Nanobody recognition of a stress-response A/B barrel protein

The target was a stress-response A/B barrel domain-containing protein from Umbelopsis.

Target sequence: MTVVHVVLVKFKAEVGEAMKQELCNKVVSLKDVIPGIIKASAGKNFSDRSKGFEWGWVFEHTSKKDLDDYAVHPAHQEFVKLLGNYRTDILAFDYEI

Starting nanobody, numbered sequentially along the chain: QVQLVESGGGSVQAGGSLRLSCAASGSTFSSDVEGWYRQAPGKQRELVAAIFNGILEVYADFVKGRFTISRDNAKNTVYLQMNSLKPEDTAVYYCKASGYSLSGVTGSHDYWGQGTQVTVSS

This is the structural model for those sequences.
């Protein structure tokens, strides 16, 4: 079963748009170094119903196991540490298709 | 625009070594992923080794311990040192860079080299 992993983030007030875009480019690049990622995209919110979440990304993983392996992969953990310097809030939402 | 040029491929006997180089031109050093992929005839392109976020080396399971990826920032060049080569390492090797583009703040671009043939005879 394909797994969809949705992440939304809020950033600290002092974080500029260029850094937000850079972080989104970097998270998407994980598809190039972590197995089991079918698709990855990221972008800036343009709707008014987002409860203050500004940016997000969507990954498709081949299985729940591959999502679990993604979560503990060193490249993902490196990204999470980096993101932690800039974000104030994060929401994850996962489902099967 | 970024151009990637591979060099260092060729033929070698099993147990031998080769060093691949990938020189980048037309860009700054702001890459998220720089690495090497390979494709053997009839097979899908697969990761060999990459540098993530400029610091984390990632290796495919099949090459761990035999290959080493490195980067020379002054030359804007990524290397793959391949030791203890086996016939199953025969493939076209491609370098890849996922670059950050400041133009229009529209996201990253993937750049691929033309490929360099590595042939390992038994």
């Amino acid at each position: 079963m394909t797994v969809v992993h949705v992440v939304l983030v809020k950033f600290k007030a002092e974080v500029g748009e260029a850094m937000k875009q850079e972080l989104c480019n970097k998270v998407v690049s994980l598809k190039d170094v972590i197995p089991g990622i079918i698709k990855a995209s990221a972008g800036k919110n343009f709707s008014d119903r987002s409860k203050g979440f500004e940016w997000g990304w969507v990954f498709e993983h081949t299985s729940k196991k591959d999502l679990d392996d993604y979560a503990v992969h060193p490249a993902h953990q490196e990204f999470v540490k980096l993101l932690g310097n800039y974000r104030t809030d994060i929401l994850a939402f996962d489902y099967e298709i | 625009q970024v151009q990637l040029v591979e060099s260092g491929g060729g033929s070698v006997q099993a147990g031998g070594s080769l060093r691949l180089s990938c020189a980048a031109s037309g860009s700054t050093f702001s890459s998220d992923v720089e690495g090497w992929y390979r494709q053997a005839p009839g097979k899908q392109r697969e990761l060999v080794a990459a540098i993530f976020n400029g610091i984390l080396e990632v290796y495919a399971d099949f090459v761990k311990g035999r290959f080493t990826i490195s980067r020379d920032n002054a030359k804007n060049t990524v290397y793959l040192q391949m030791n203890s080569l086996k016939p199953e390492d025969t493939a076209v090797y491609y370098c890849k860079a996922s670059g950050y583009s400041l133009s229009g703040v529209t996201g990253s671009h993937d750049y691929w080299g033309q490929g360099t043939q590595v042939t390992v005879s038994s």

All structures and binding outcomes here are computed predictions, with no experimental measurements behind them.

1. The modeled complex suggested that L56V, in the binder's CDR2, tightened binding relative to the starting design. Leucine had packed against target P74 and A75, and valine added E78 on the same helix, although binder Y37 lost its hydrogen bond to the backbone of target D32. The shorter, branched side chain may have fitted the helix more closely. This variant became the incumbent.

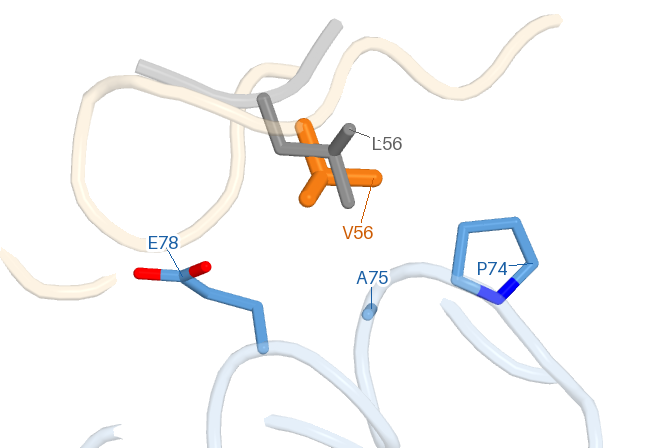
L56V near target P74, A75 and E78, with the old side chain gray, the new one orange and target residues blue. Throughout, dashed lines are the polar contacts of just the one model drawn; some don't hold up in repeat predictions, and the text doesn't count them.

2. For D32L/F52W/L102V/S103G, binding probably improved. In CDR1, L32 gave up aspartate's salt bridge to target K26 but packed against N25, K26 and S29. W52 kept phenylalanine's contacts with target K26, L30, A75, E78 and F79, reached V33 and hydrogen-bonded to S29. In CDR3, V102 grazed target Q21 and N25, while G103 made no steady contact. The pose shifted, and broader packing plausibly outweighed lost polar contacts, though no single change could be credited. All four were carried forward.

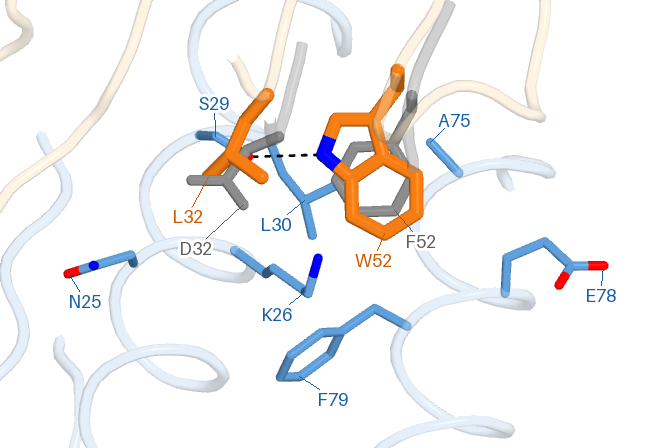
F52W and D32L among target N25, K26, S29, L30, A75, E78 and F79.

3. With S101T in CDR3, the predicted grip was about as tight as before. Threonine, like serine, only brushed target N25, so its extra methyl group apparently found little to do. The incumbent stood.

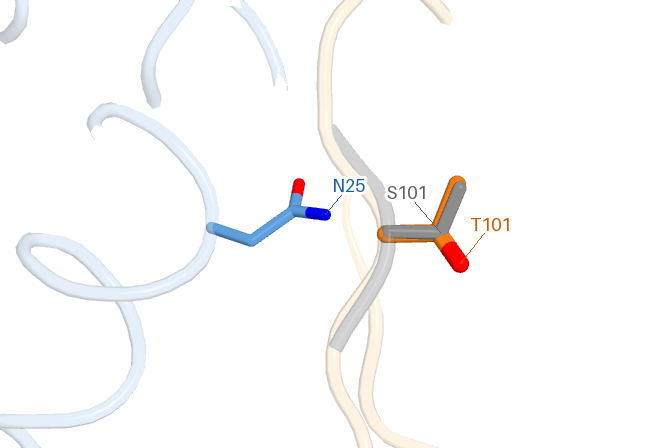
S101T beside target N25.

4. V56Y showed far poorer predicted binding. Tyrosine kept target P74 and A75 but traded E78 for H73. Binder V58 lost H73, and W52 lost target K26 while gaining S29. The ring probably crowded its neighbors, consistent with valine's earlier advantage over leucine. Valine stayed.

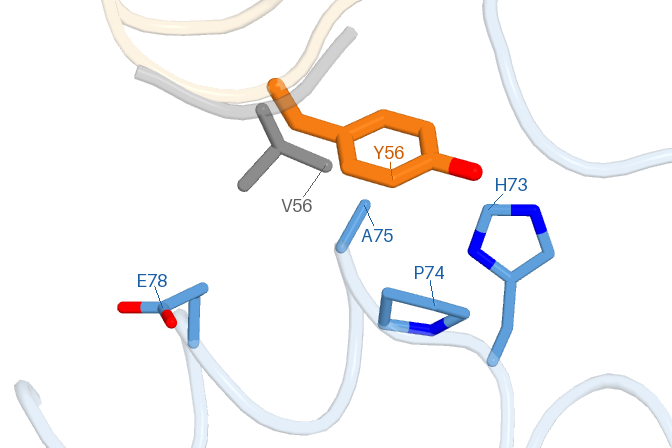
V56Y with target H73, P74, A75 and E78.

5. Modeling suggested that A50F, in CDR2, loosened binding. Phenylalanine packed against target V33, which alanine had scarcely reached, but binder V58 lost target V33 and H73, and Y100 lost its packing on N25. The new contact seemed to come at the expense of established ones, and the change was dropped.

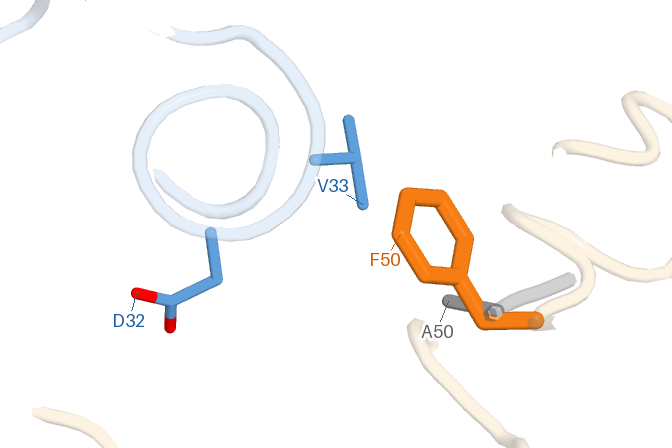
A50F near target D32 and V33.

6. For K96D/Y100M/S101Y/T106D, all in CDR3, binding probably deteriorated sharply. Y100 had packed against target N25 and S29 and hydrogen-bonded to N25 and D32, whereas the other three residues had made only glancing contact. The variant could not be placed reliably on the target, so its contacts were unknown. Losing the tyrosine, or bringing an acid near target D32, might have contributed. None of the changes was kept.

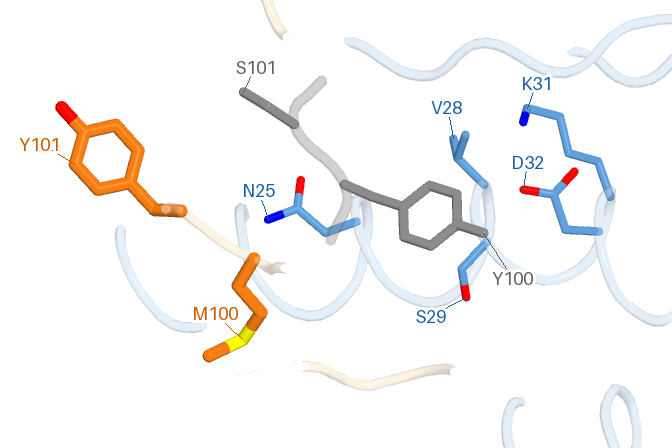
Y100M and S101Y laid onto the earlier design's pose, with target N25, V28, S29, K31 and D32.

7. With S108Q in CDR3, the modeled grip was tighter than the incumbent's. Serine had made no steady contact, whereas glutamine hydrogen-bonded to target K31 and D32. Binder W52 also gained packing on target S29. A longer side chain whose amide both accepts and donates hydrogen bonds plausibly suited these oppositely charged neighbors. The variant became the incumbent.

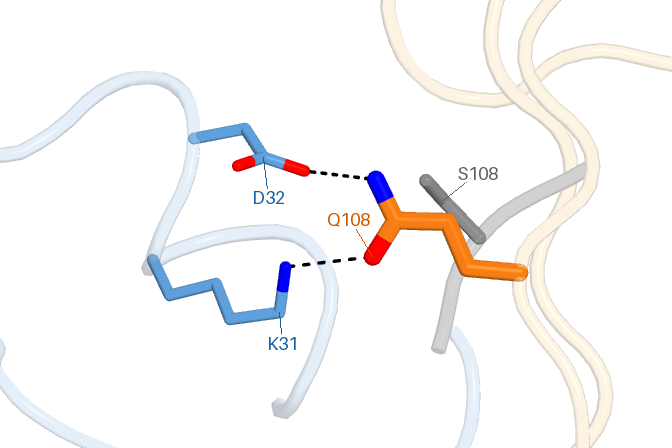
S108Q with target K31 and D32.

8. S101L showed poorer predicted binding. Serine had lightly touched target Q21 and N25, but leucine found no lasting partner. Next door, binder Y100 lost its hydrogen bonds to target N25 and D32 and its packing on S29. Since threonine had been tolerated, the larger, nonpolar leucine may have unsettled the loop. Serine was retained.

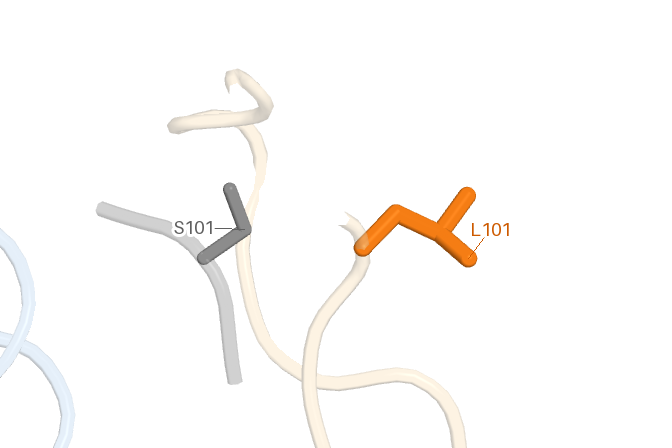
S101L, with the old binder laid onto the new pose and no target residue close enough to draw.

9. The model suggested that G103Y weakened binding. Glycine had skimmed target Q21 and the strand residues A42, G43 and W55, while tyrosine held no steady contact. Binder V102 lost its backbone hydrogen bond to target Q21 and its packing on N25. The loop probably needed glycine's small size or flexibility to lie this close, and glycine stayed.

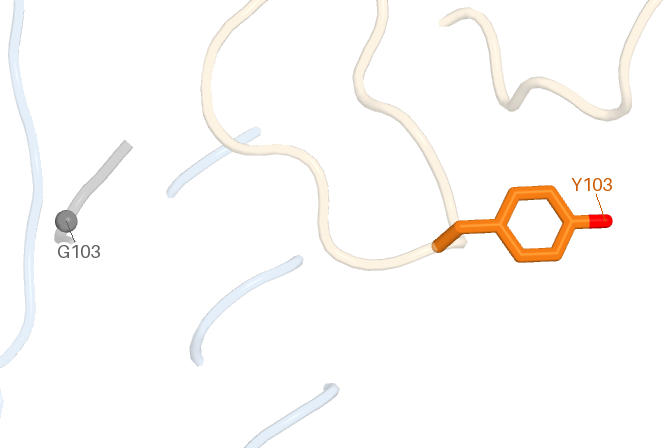
G103Y, with the old binder laid onto the new pose and no target residue within drawing range.

10. For I55F, in CDR2, binding probably remained about the same. Either side chain packed against target E78, so the ring found no new partner. Binder W52 lost its packing on target S29 and E78, with little apparent cost. The incumbent was kept.

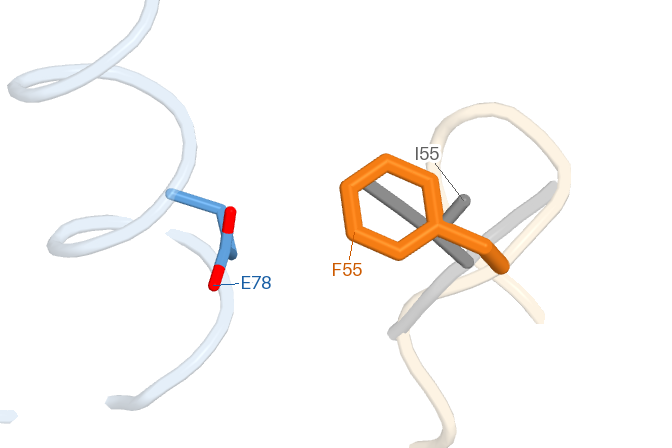
I55F against target E78.

11. With Y100P, the predicted grip was looser than before. Tyrosine had packed against target N25, S29 and D32, with a backbone hydrogen bond to N25 and a further bond to D32. Proline merely grazed N25. The pose shifted, and binder V102 lost target C24 and its backbone bonds to Q21 and N25. New contacts, including a salt bridge from binder K96 to target D32, evidently did not compensate. Proline lacks the aromatic ring, hydroxyl and backbone NH, any of which could have mattered. Tyrosine was retained.

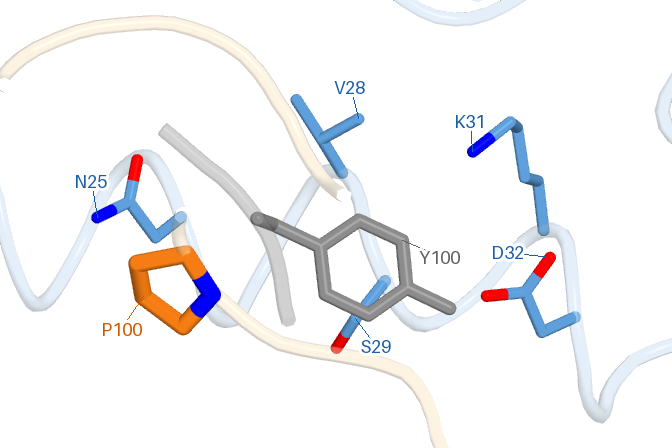
Y100P with target N25, V28, S29, K31 and D32.

12. F29D, in CDR1, showed essentially unchanged predicted binding. Neither residue touched the target steadily, which probably explained why so different a side chain mattered so little. The incumbent stood.

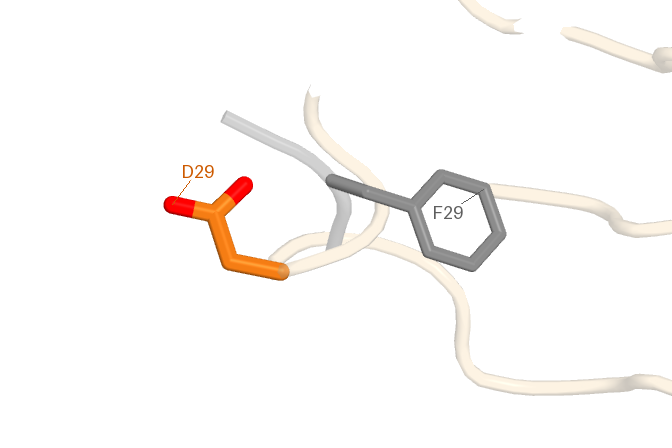
F29D, with no target residue near enough to be drawn.

13. The modeled complex suggested that T28L/V33I/E57T/Q108S loosened binding greatly. Binder positions 28 and 57 made no steady contact before or after. I33 kept target V33 and added S29, while binder W52 lost S29 and V58 lost H73. Restoring S108 removed the hydrogen bonds to target K31 and D32. Given trial 7, that reversal probably explained part of the loss, but the remainder could not be assigned. The set was discarded.

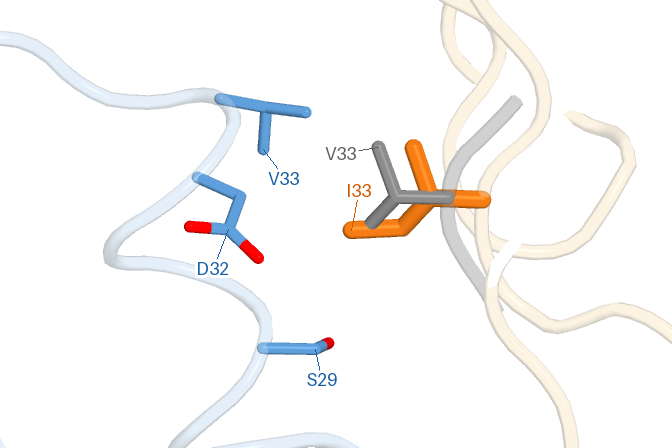
Binder change V33I near target S29, D32 and V33.

14. For E57K, in CDR2, binding probably persisted much as before. Neither side chain engaged the target, so the reversed charge presumably had nothing to act on. The change was not adopted.

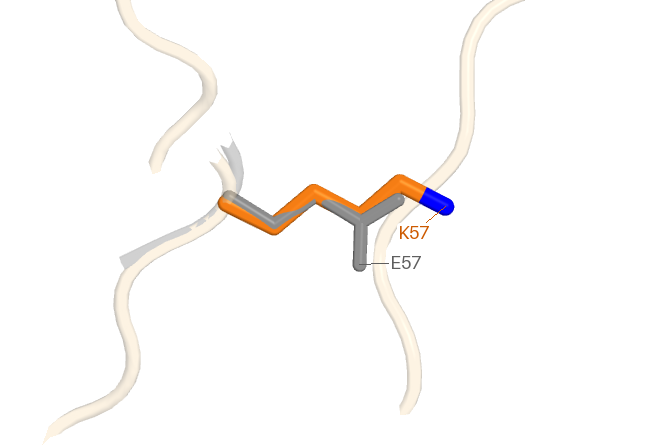
E57K, with no target residue in drawing range.

15. With V33I/S101I/V102A/G103R, the modeled grip was looser than the incumbent's. I33 added target S29 and D32, and R103 formed a salt bridge with target E22. However, I101 and A102 made no steady contact, whereas V102 had packed against target C24, N25, V28 and A42 and bonded through its backbone to Q21 and N25. Binder Y100 also lost its backbone bond to target N25. The loop's close fit seemed worth more than the salt bridge, though the changes could not be judged separately. None was carried forward.

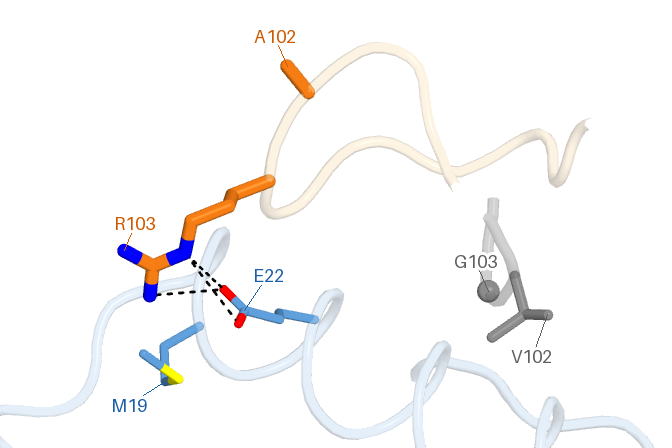
V102A and G103R with target M19 and E22, the old binder laid onto the new pose.

16. G103L showed poorer predicted binding. Leucine lost glycine's light contacts with target Q21, A42, G43 and W55. Although binder V33 gained packing on target D32, Y100 lost its hydrogen bonds to N25 and D32, and V102 its backbone bond to Q21. As with tyrosine, bulk here appeared to dislodge the neighboring residues. The incumbent stood.

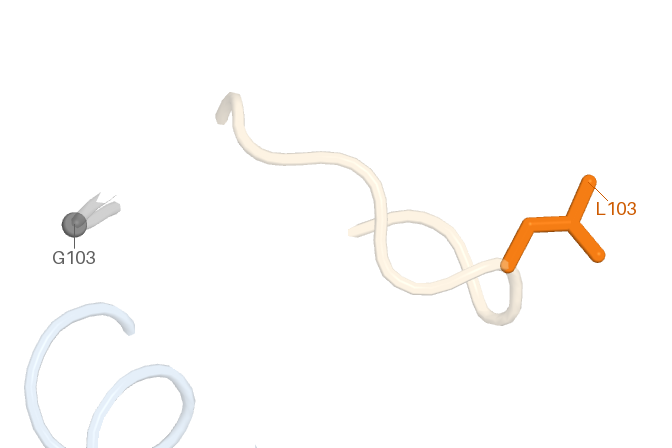
G103L, with the old binder laid onto the new pose and no target residue close enough to show.

The best design overall emerged from trial 7 and carried D32L/F52W/L56V/L102V/S103G/S108Q. Its interface was modeled with confidence, and it was predicted to bind far better than the starting nanobody.

Final sequence: QVQLVESGGGSVQAGGSLRLSCAASGSTFSSLVEGWYRQAPGKQRELVAAIWNGIVEVYADFVKGRFTISRDNAKNTVYLQMNSLKPEDTAVYYCKASGYSVGGVTGQHDYWGQGTQVTVSS

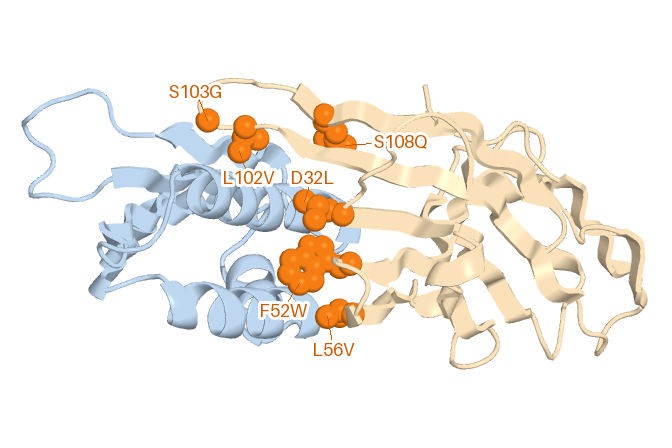
The whole final complex, with the target pale blue, the binder pale orange and side chains that differ from the start as orange spheres.

For this target, the predictions favored a binder that spanned two helices, one carrying Q21 to V33 and the other P74 to F79. A large aromatic residue at binder position 52 bridged them, supported by nonpolar L32 and V33 on the first helix and by N53 hydrogen-bonding to target K26. Along the second helix and adjoining H73, the favored arrangement was compact valines at binder 56 and 58, with isoleucine or phenylalanine at 55. In CDR3, the predictions favored tyrosine at 100 and valine at 102 for packing and backbone hydrogen bonds, a small polar residue at 101, glycine at 103, and glutamine at 108 to reach target K31 and D32.

They disfavored aromatic bulk at binder 50 and 56, large side chains at 101 and 103, proline at 100 and a return to serine at 108. Binder positions 29 and 57 tolerated a change of charge without predicted benefit. A new contact was generally not worth having when it displaced those already made by its neighbors.